Biochemist: How does a helical minibinder grip a surface that mixes aromatic rings, which favor burial, with charges, which favor water? The target is rodent KHDC1-like protein: MGAWWTWPENFDAPLVFYLTEEQEKVIFGQGDAFLPCIEKHSHTLIQLEPWFTATSHTQVTVVGPPKAKQWLRNMVQYLGHQDARCQAQGLEMLQHVRSQPLTKEDLAFSFIACPDTVLLLS

The starting binder has 68 residues: SSRAEFLRMLRKEALKEYLELKKIFKSENISEEVKEELSEILKEILEKIQELFEEEEKAEEEEEEEEQ

Predicted complex (target, then binder):
Amino acid sequence: MGAWWTWPENFDAPLVFYLTEEQEKVIFGQGDAFLPCIEKHSHTLIQLEPWFTATSHTQVTVVGPPKAKQWLRNMVQYLGHQDARCQAQGLEMLQHVRSQPLTKEDLAFSFIACPDTVLLLS
Amino acid sequence: SSRAEFLRMLRKEALKEYLELKKIFKSENISEEVKEELSEILKEILEKIQELFEEEEKAEEEEEEEEQ
């Protein structure tokens, strides 16, 4: 998804979610060191802002193509899941987006519920 | 590079401004005239964000070429 920011509609419906300090460190690293590469690889812009009601929480706002936002939401949901297999899937997604750009094939998957059939069978 | 990092900072500030004004734009408490004005401002900020993206990519390309 080359120049996604040239399409104004990709800024219209921001995805908003909240992270604890620990979750932010897991996803974005110490001092948010991985934020730029995650933005670049996920085809999004990500705003991190202190959340008013909890000083140890961060409000995350994501703009970008709908499928890119959905992919990031799924990753965060898997990382925070109670099931260890879901957590492992979320970690694989995180390591992937930290190291390489998401492809059209990555973004085309319908991951929302539990795209891994192993999770569905357990 | 320090130039690409500086441009990224400017882009993030512009995005923050865009998102704050977008919240106001979606408010039900503003007149149609104010909505029209906010719409033009949002468009200008978005154009600035787009320009900063282009400049950031150009700065990164220049840094790579200078290693030759």
């Amino acid at each position: 998804m080359g120049a996604w920011w040239t399409w104004p509609e990709n800024f219209d419906a921001p995805l908003v979610f909240y992270l604890t300090e620990e979750q932010e460190k897991v996803i974005f690293g110490q001092g948010d060191a991985f934020l730029p590469c995650i933005e670049k690889h996920s085809h999004t812009l990500i705003q991190l802002e202190p959340w008013f009601t909890a000083t140890s929480h961060t409000q995350v706002t994501v703009v970008g193509p709908p499928k890119a936002k959905q992919w990031l939401r799924n990753m965060v949901q898997y990382l925070g899941h109670q099931d260890a297999r879901c957590q492992a899937q979320g970690l694989e997604m995180l390591q992937h987006v930290r190291s390489q750009p998401l492809t059209k094939e990555d973004l085309a998957f319908s991951f929302i519920a539990c795209p891994d059939t192993v999770l569905l069978l357990s | 590079s320090s130039r690409a990092e500086f441009l990224r900072m400017l882009r993030k500030e512009a995005l923050k401004e865009y998102l704050e004004l977008k919240k106001i734009f979606k408010s039900e408490n503003i007149s149609e005239e104010v909505k029209e004005e906010l719409s033009e401002i949002l468009k200008e900020i978005l154009e600035k964000i787009q320009e900063l993206f282009e400049e950031e990519e150009k700065a990164e390309e220049e840094e790579e070429e200078e290693e030759q």

Structural biologist: It must repay the cost of displacing water. All structures and outcomes here are computed predictions about the interface, not measurements.

Biochemist: Would L15F+I41M hurt how this binder sticks?

Structural biologist: No, it's predicted to help. Phe15 keeps leucine's contact with target Leu45 and also reaches Gln47 and Val63. Met41 has no steady contact, so the larger ring is the likelier cause. This candidate becomes the parent, the design we build on.

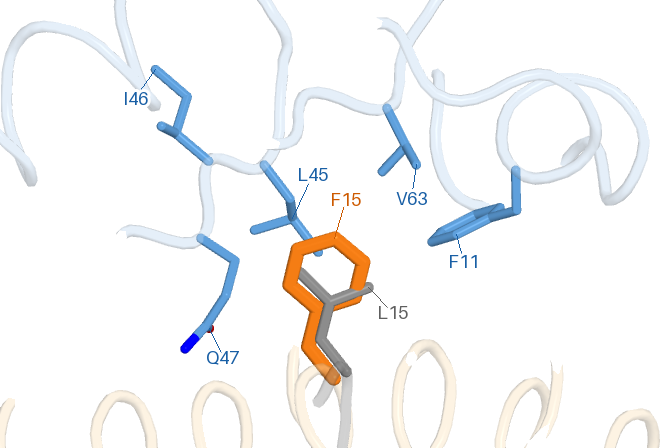
L15F beside target Leu45, Gln47 and Val63, with the old side chain gray, the new orange and target residues blue. Dashes in these pictures mark polar contacts in a single prediction; the discussion ignores those that don't recur across predictions.

Biochemist: With Y18E+L19E, is binding tightened or loosened?

Structural biologist: Greatly loosened, by prediction, with no reliable placement. Tyr18 was against target Phe11, and Leu19 against target Gln47 and Thr61. Burying carboxylates there is probably costly.

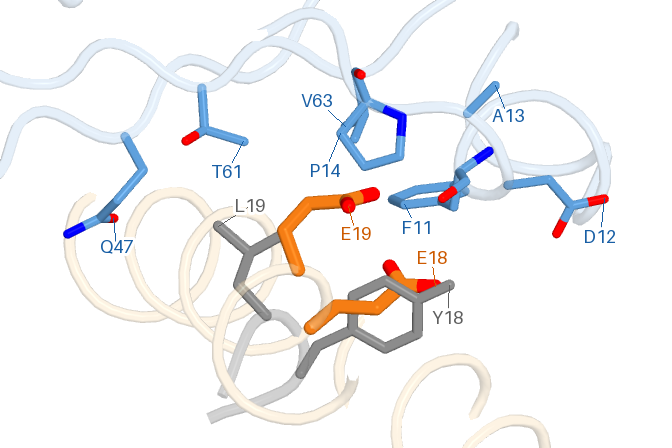
Y18E+L19E laid onto the parent's pose near target Phe11, Gln47 and Thr61.

Biochemist: Does S39A+E54V push affinity up or down?

Structural biologist: Up, as modelled. Glu54 only grazed target Trp5, whereas valine packs against it, plausibly a better match for the indole. Ala39 makes no steady contact. Both swaps carry forward.

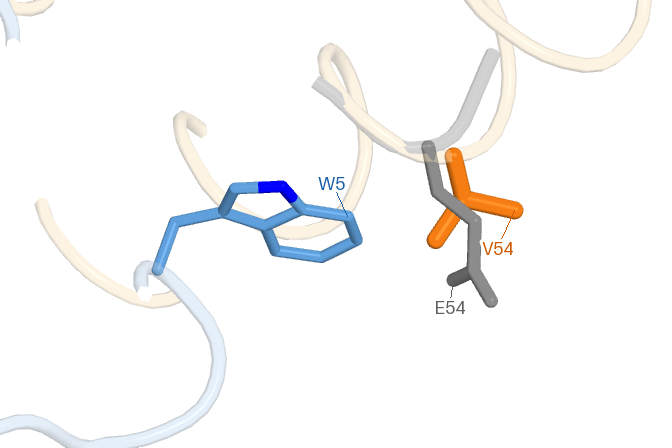
E54V beside target Trp5.

Biochemist: Would Y18Q+F53Y hurt?

Structural biologist: Yes, it's predicted to hurt badly. Gln18 still meets target Phe11 but loses tyrosine's hydrogen bond to its backbone. The pose shifts, and Tyr53 leaves target Trp5 and Leu45, perhaps because its hydroxyl resists burial.

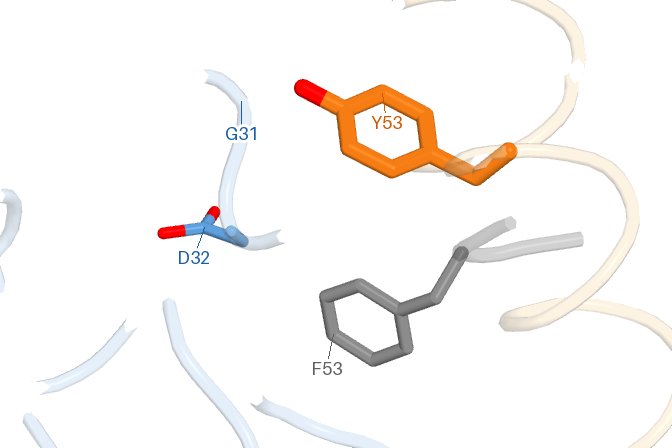
F53Y near target Gly31 and Asp32, with the old binder laid onto the new pose.

Biochemist: Does R8K+K12I tighten or loosen binding?

Structural biologist: The prediction is looser. Both original residues formed salt bridges with target Glu39, and neither replacement does. Lys8 also only brushes target Pro36, where arginine packed.

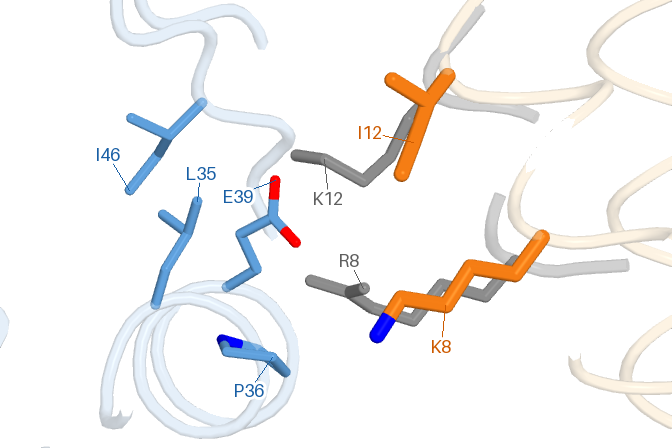
R8K+K12I near target Pro36 and Glu39.

Biochemist: Your opinion on K12H+E56V: affinity up or down?

Structural biologist: Up, computationally. His12 trades the salt bridge to target Glu39 for a hydrogen bond, rests on Leu45 and hydrogen-bonds to Ile46's backbone. Imidazole seems to suit this mixed patch. Binder Lys16 gains a salt bridge to target Glu49, while Val56 has no steady partner. This is the new parent.

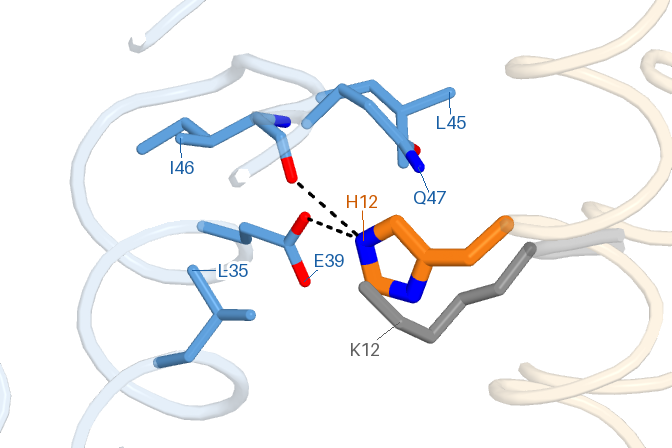
K12H beside target Glu39, Leu45 and Ile46.

Biochemist: Would K16H+F53R weaken the grip?

Structural biologist: Yes, a large loss is predicted. His16 replaces the salt bridge to target Glu49 with a hydrogen bond. Arg53 keeps target Trp4 and Trp5 but loses Leu45, and its charge probably suits that greasy patch poorly.

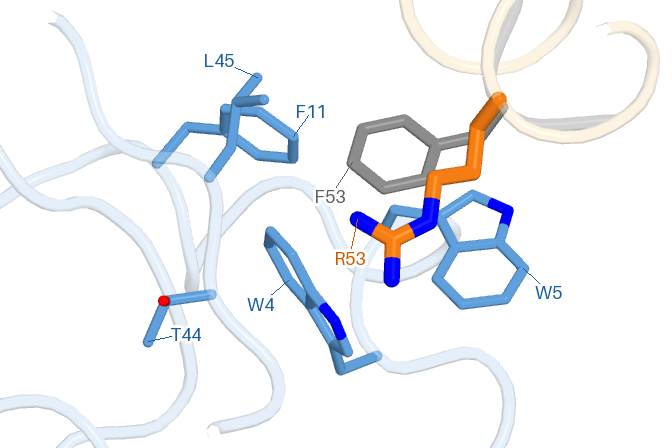
F53R beside target Trp4, Trp5 and Leu45.

Biochemist: Tighter or looser with H12N+I49V?

Structural biologist: Looser, in the model. Asn12 loses histidine's contacts with target Glu39, Leu45 and Ile46. Val49 still touches target Phe11, so I suspect the first swap more.

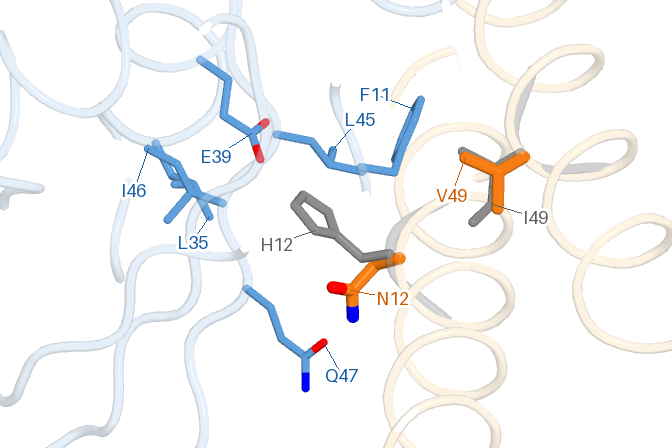
H12N+I49V near target Phe11, Glu39, Leu45 and Ile46.

Biochemist: Which way does K22S+E60K push affinity?

Structural biologist: Down, by prediction. Serine seems too short to keep Lys22's hydrogen bonds to the target backbone at Phe11 and Asp12. Lys60 turns a salt bridge with target Lys40 into a meeting of like charges.

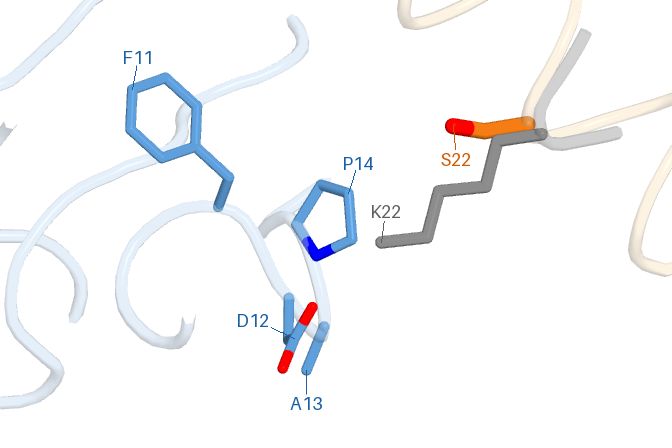
K22S near target Phe11 and Asp12.

Biochemist: Would Y18H+L46V hurt binding?

Structural biologist: Yes, severely in the prediction, which finds no dependable pose. Tyr18 and Leu46 both covered target Phe11, with Leu46 also on Pro8. Smaller side chains may leave that patch underfilled.

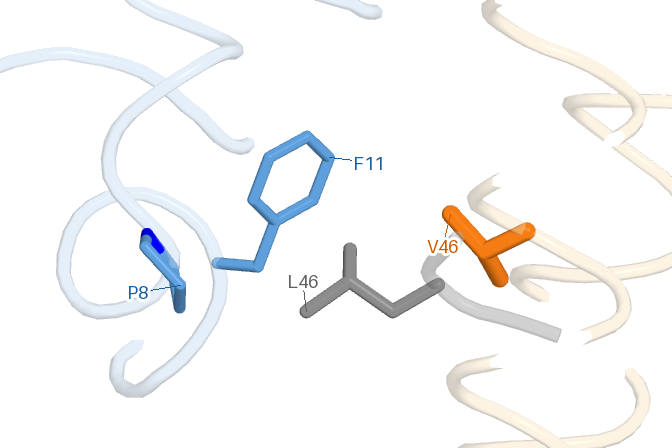
L46V laid onto the parent's pose beside target Pro8 and Phe11.

Biochemist: With R8K+H12V, is binding tightened or loosened?

Structural biologist: Loosened, as computed. Lys8 loses target Pro36, and Val12 loses target Glu39, Leu45 and Ile46. Valine's side chain cannot supply histidine's hydrogen bonds, which may contribute.

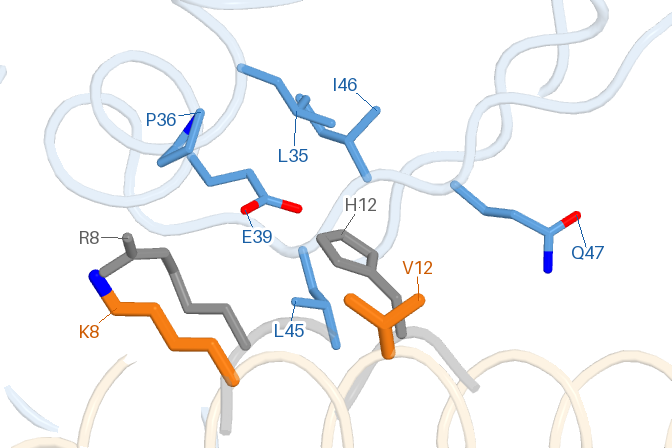
R8K+H12V near target Pro36, Glu39, Leu45 and Ile46.

Biochemist: Does L19F+F53M raise or lower affinity?

Structural biologist: It's expected to lower it. Phe19 keeps target Thr61 but exchanges Gln47 for Pro14. Met53 holds the target's Trp4 and Trp5 but misses Leu45, suggesting that a flexible chain spans them less well than a ring.

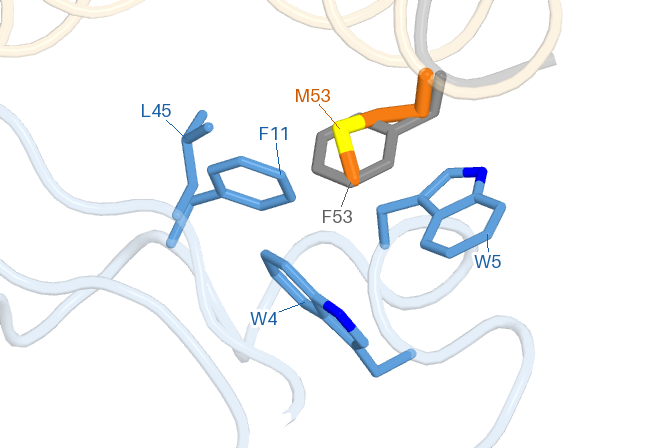
F53M beside target Trp4, Trp5 and Leu45.

Biochemist: Would L46I+E60D hurt?

Structural biologist: Yes, it's predicted to hurt greatly, leaving the pose uncertain. Isoleucine's earlier branch may fit target Pro8 and Phe11 poorly, and aspartate may fall short of target Lys40, but the contacts don't establish why such modest swaps cost so much.

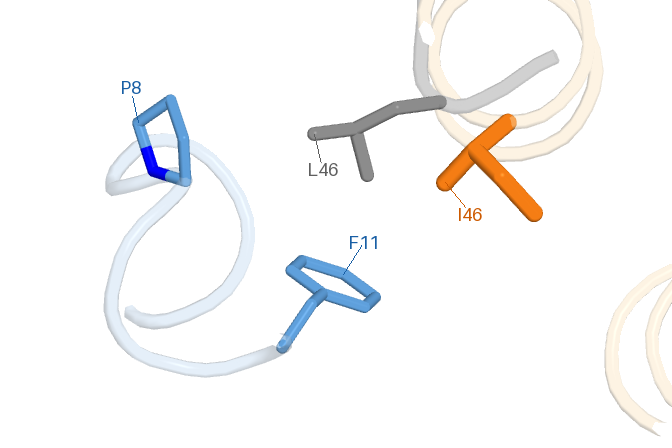
L46I laid onto the parent's pose beside target Pro8 and Phe11.

Biochemist: Is binding tighter or looser with K16E+Y18R?

Structural biologist: Far looser, by prediction, with no trustworthy placement. Glu16 would face target Glu49 with a like charge instead of a salt bridge, and Arg18 would put a charge where a ring covered target Phe11.

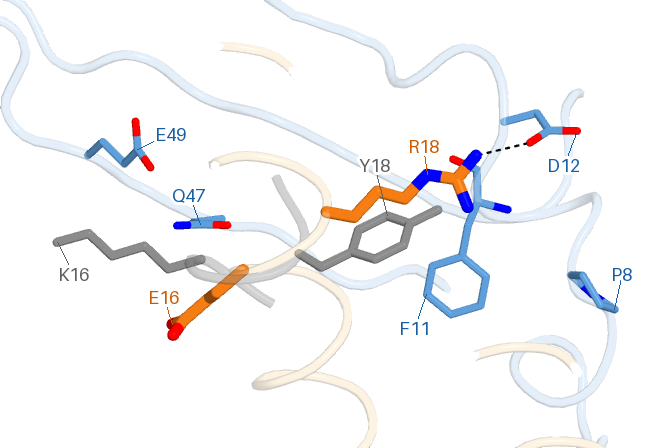
K16E+Y18R near target Phe11 and Glu49.

Biochemist: And V54F+E57L, up or down?

Structural biologist: Predicted affinity goes sharply down, and the binder has no convincing pose. Val54 sat against target Trp5, which Glu57 skimmed. Phenylalanine may be too bulky there, though either swap could be responsible.

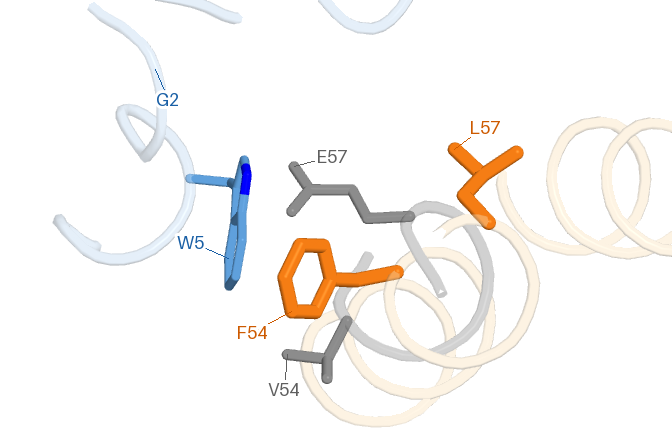
V54F+E57L laid onto the parent's pose near target Gly2 and Trp5.

Biochemist: Would V34D+E44M hurt how it sticks?

Structural biologist: No, no real effect is expected. Neither position steadily touches the target before or after, and the parent stays.

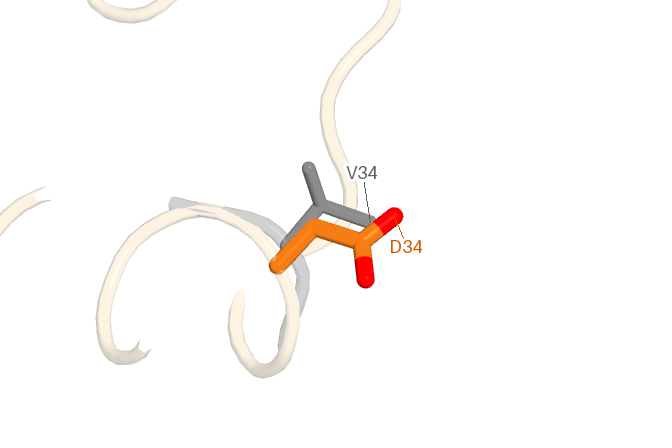
V34D, with no target residue close enough to draw.

Biochemist: Which candidate is best overall?

Structural biologist: The one carrying L15F+I41M, S39A+E54V and K12H+E56V. It has a confidently modelled interface and is predicted to bind far better than the start: SSRAEFLRMLRHEAFKEYLELKKIFKSENISEEVKEELAEMLKEILEKIQELFVEVEKAEEEEEEEEQ

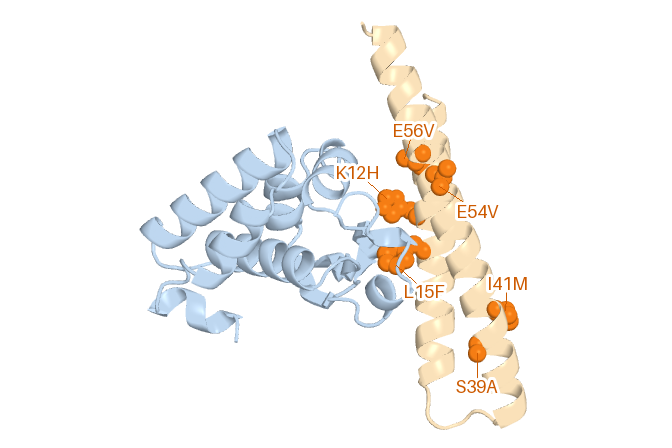
The final complex, target pale blue and binder pale orange, with side chains that differ from the start as orange spheres.

Biochemist: So what does this target want from a binder?

Structural biologist: The predictions favor closely fitted nonpolar packing from both helices. Binder Tyr18, Leu46 and Ile49 surround target Phe11. Binder Phe15 and Leu19 cover the target's strands, Phe53 spans target Trp4, Trp5 and Leu45, and compact Val54 adds to the cover on Trp5.

Around that core, they favor matched polar groups: His12 for target Glu39 and the Ile46 backbone, Lys22 reaching the target backbone at Phe11 and Asp12, positive Lys16 opposite target Glu49, and negative Glu60 opposite target Lys40. Arg8 is worth keeping against target Pro36.

They disfavor charges in the core, like charges facing each other, and reshaping binder positions 18, 46 or 53, even conservatively. Since the swaps come in pairs, each single-position preference remains an inference.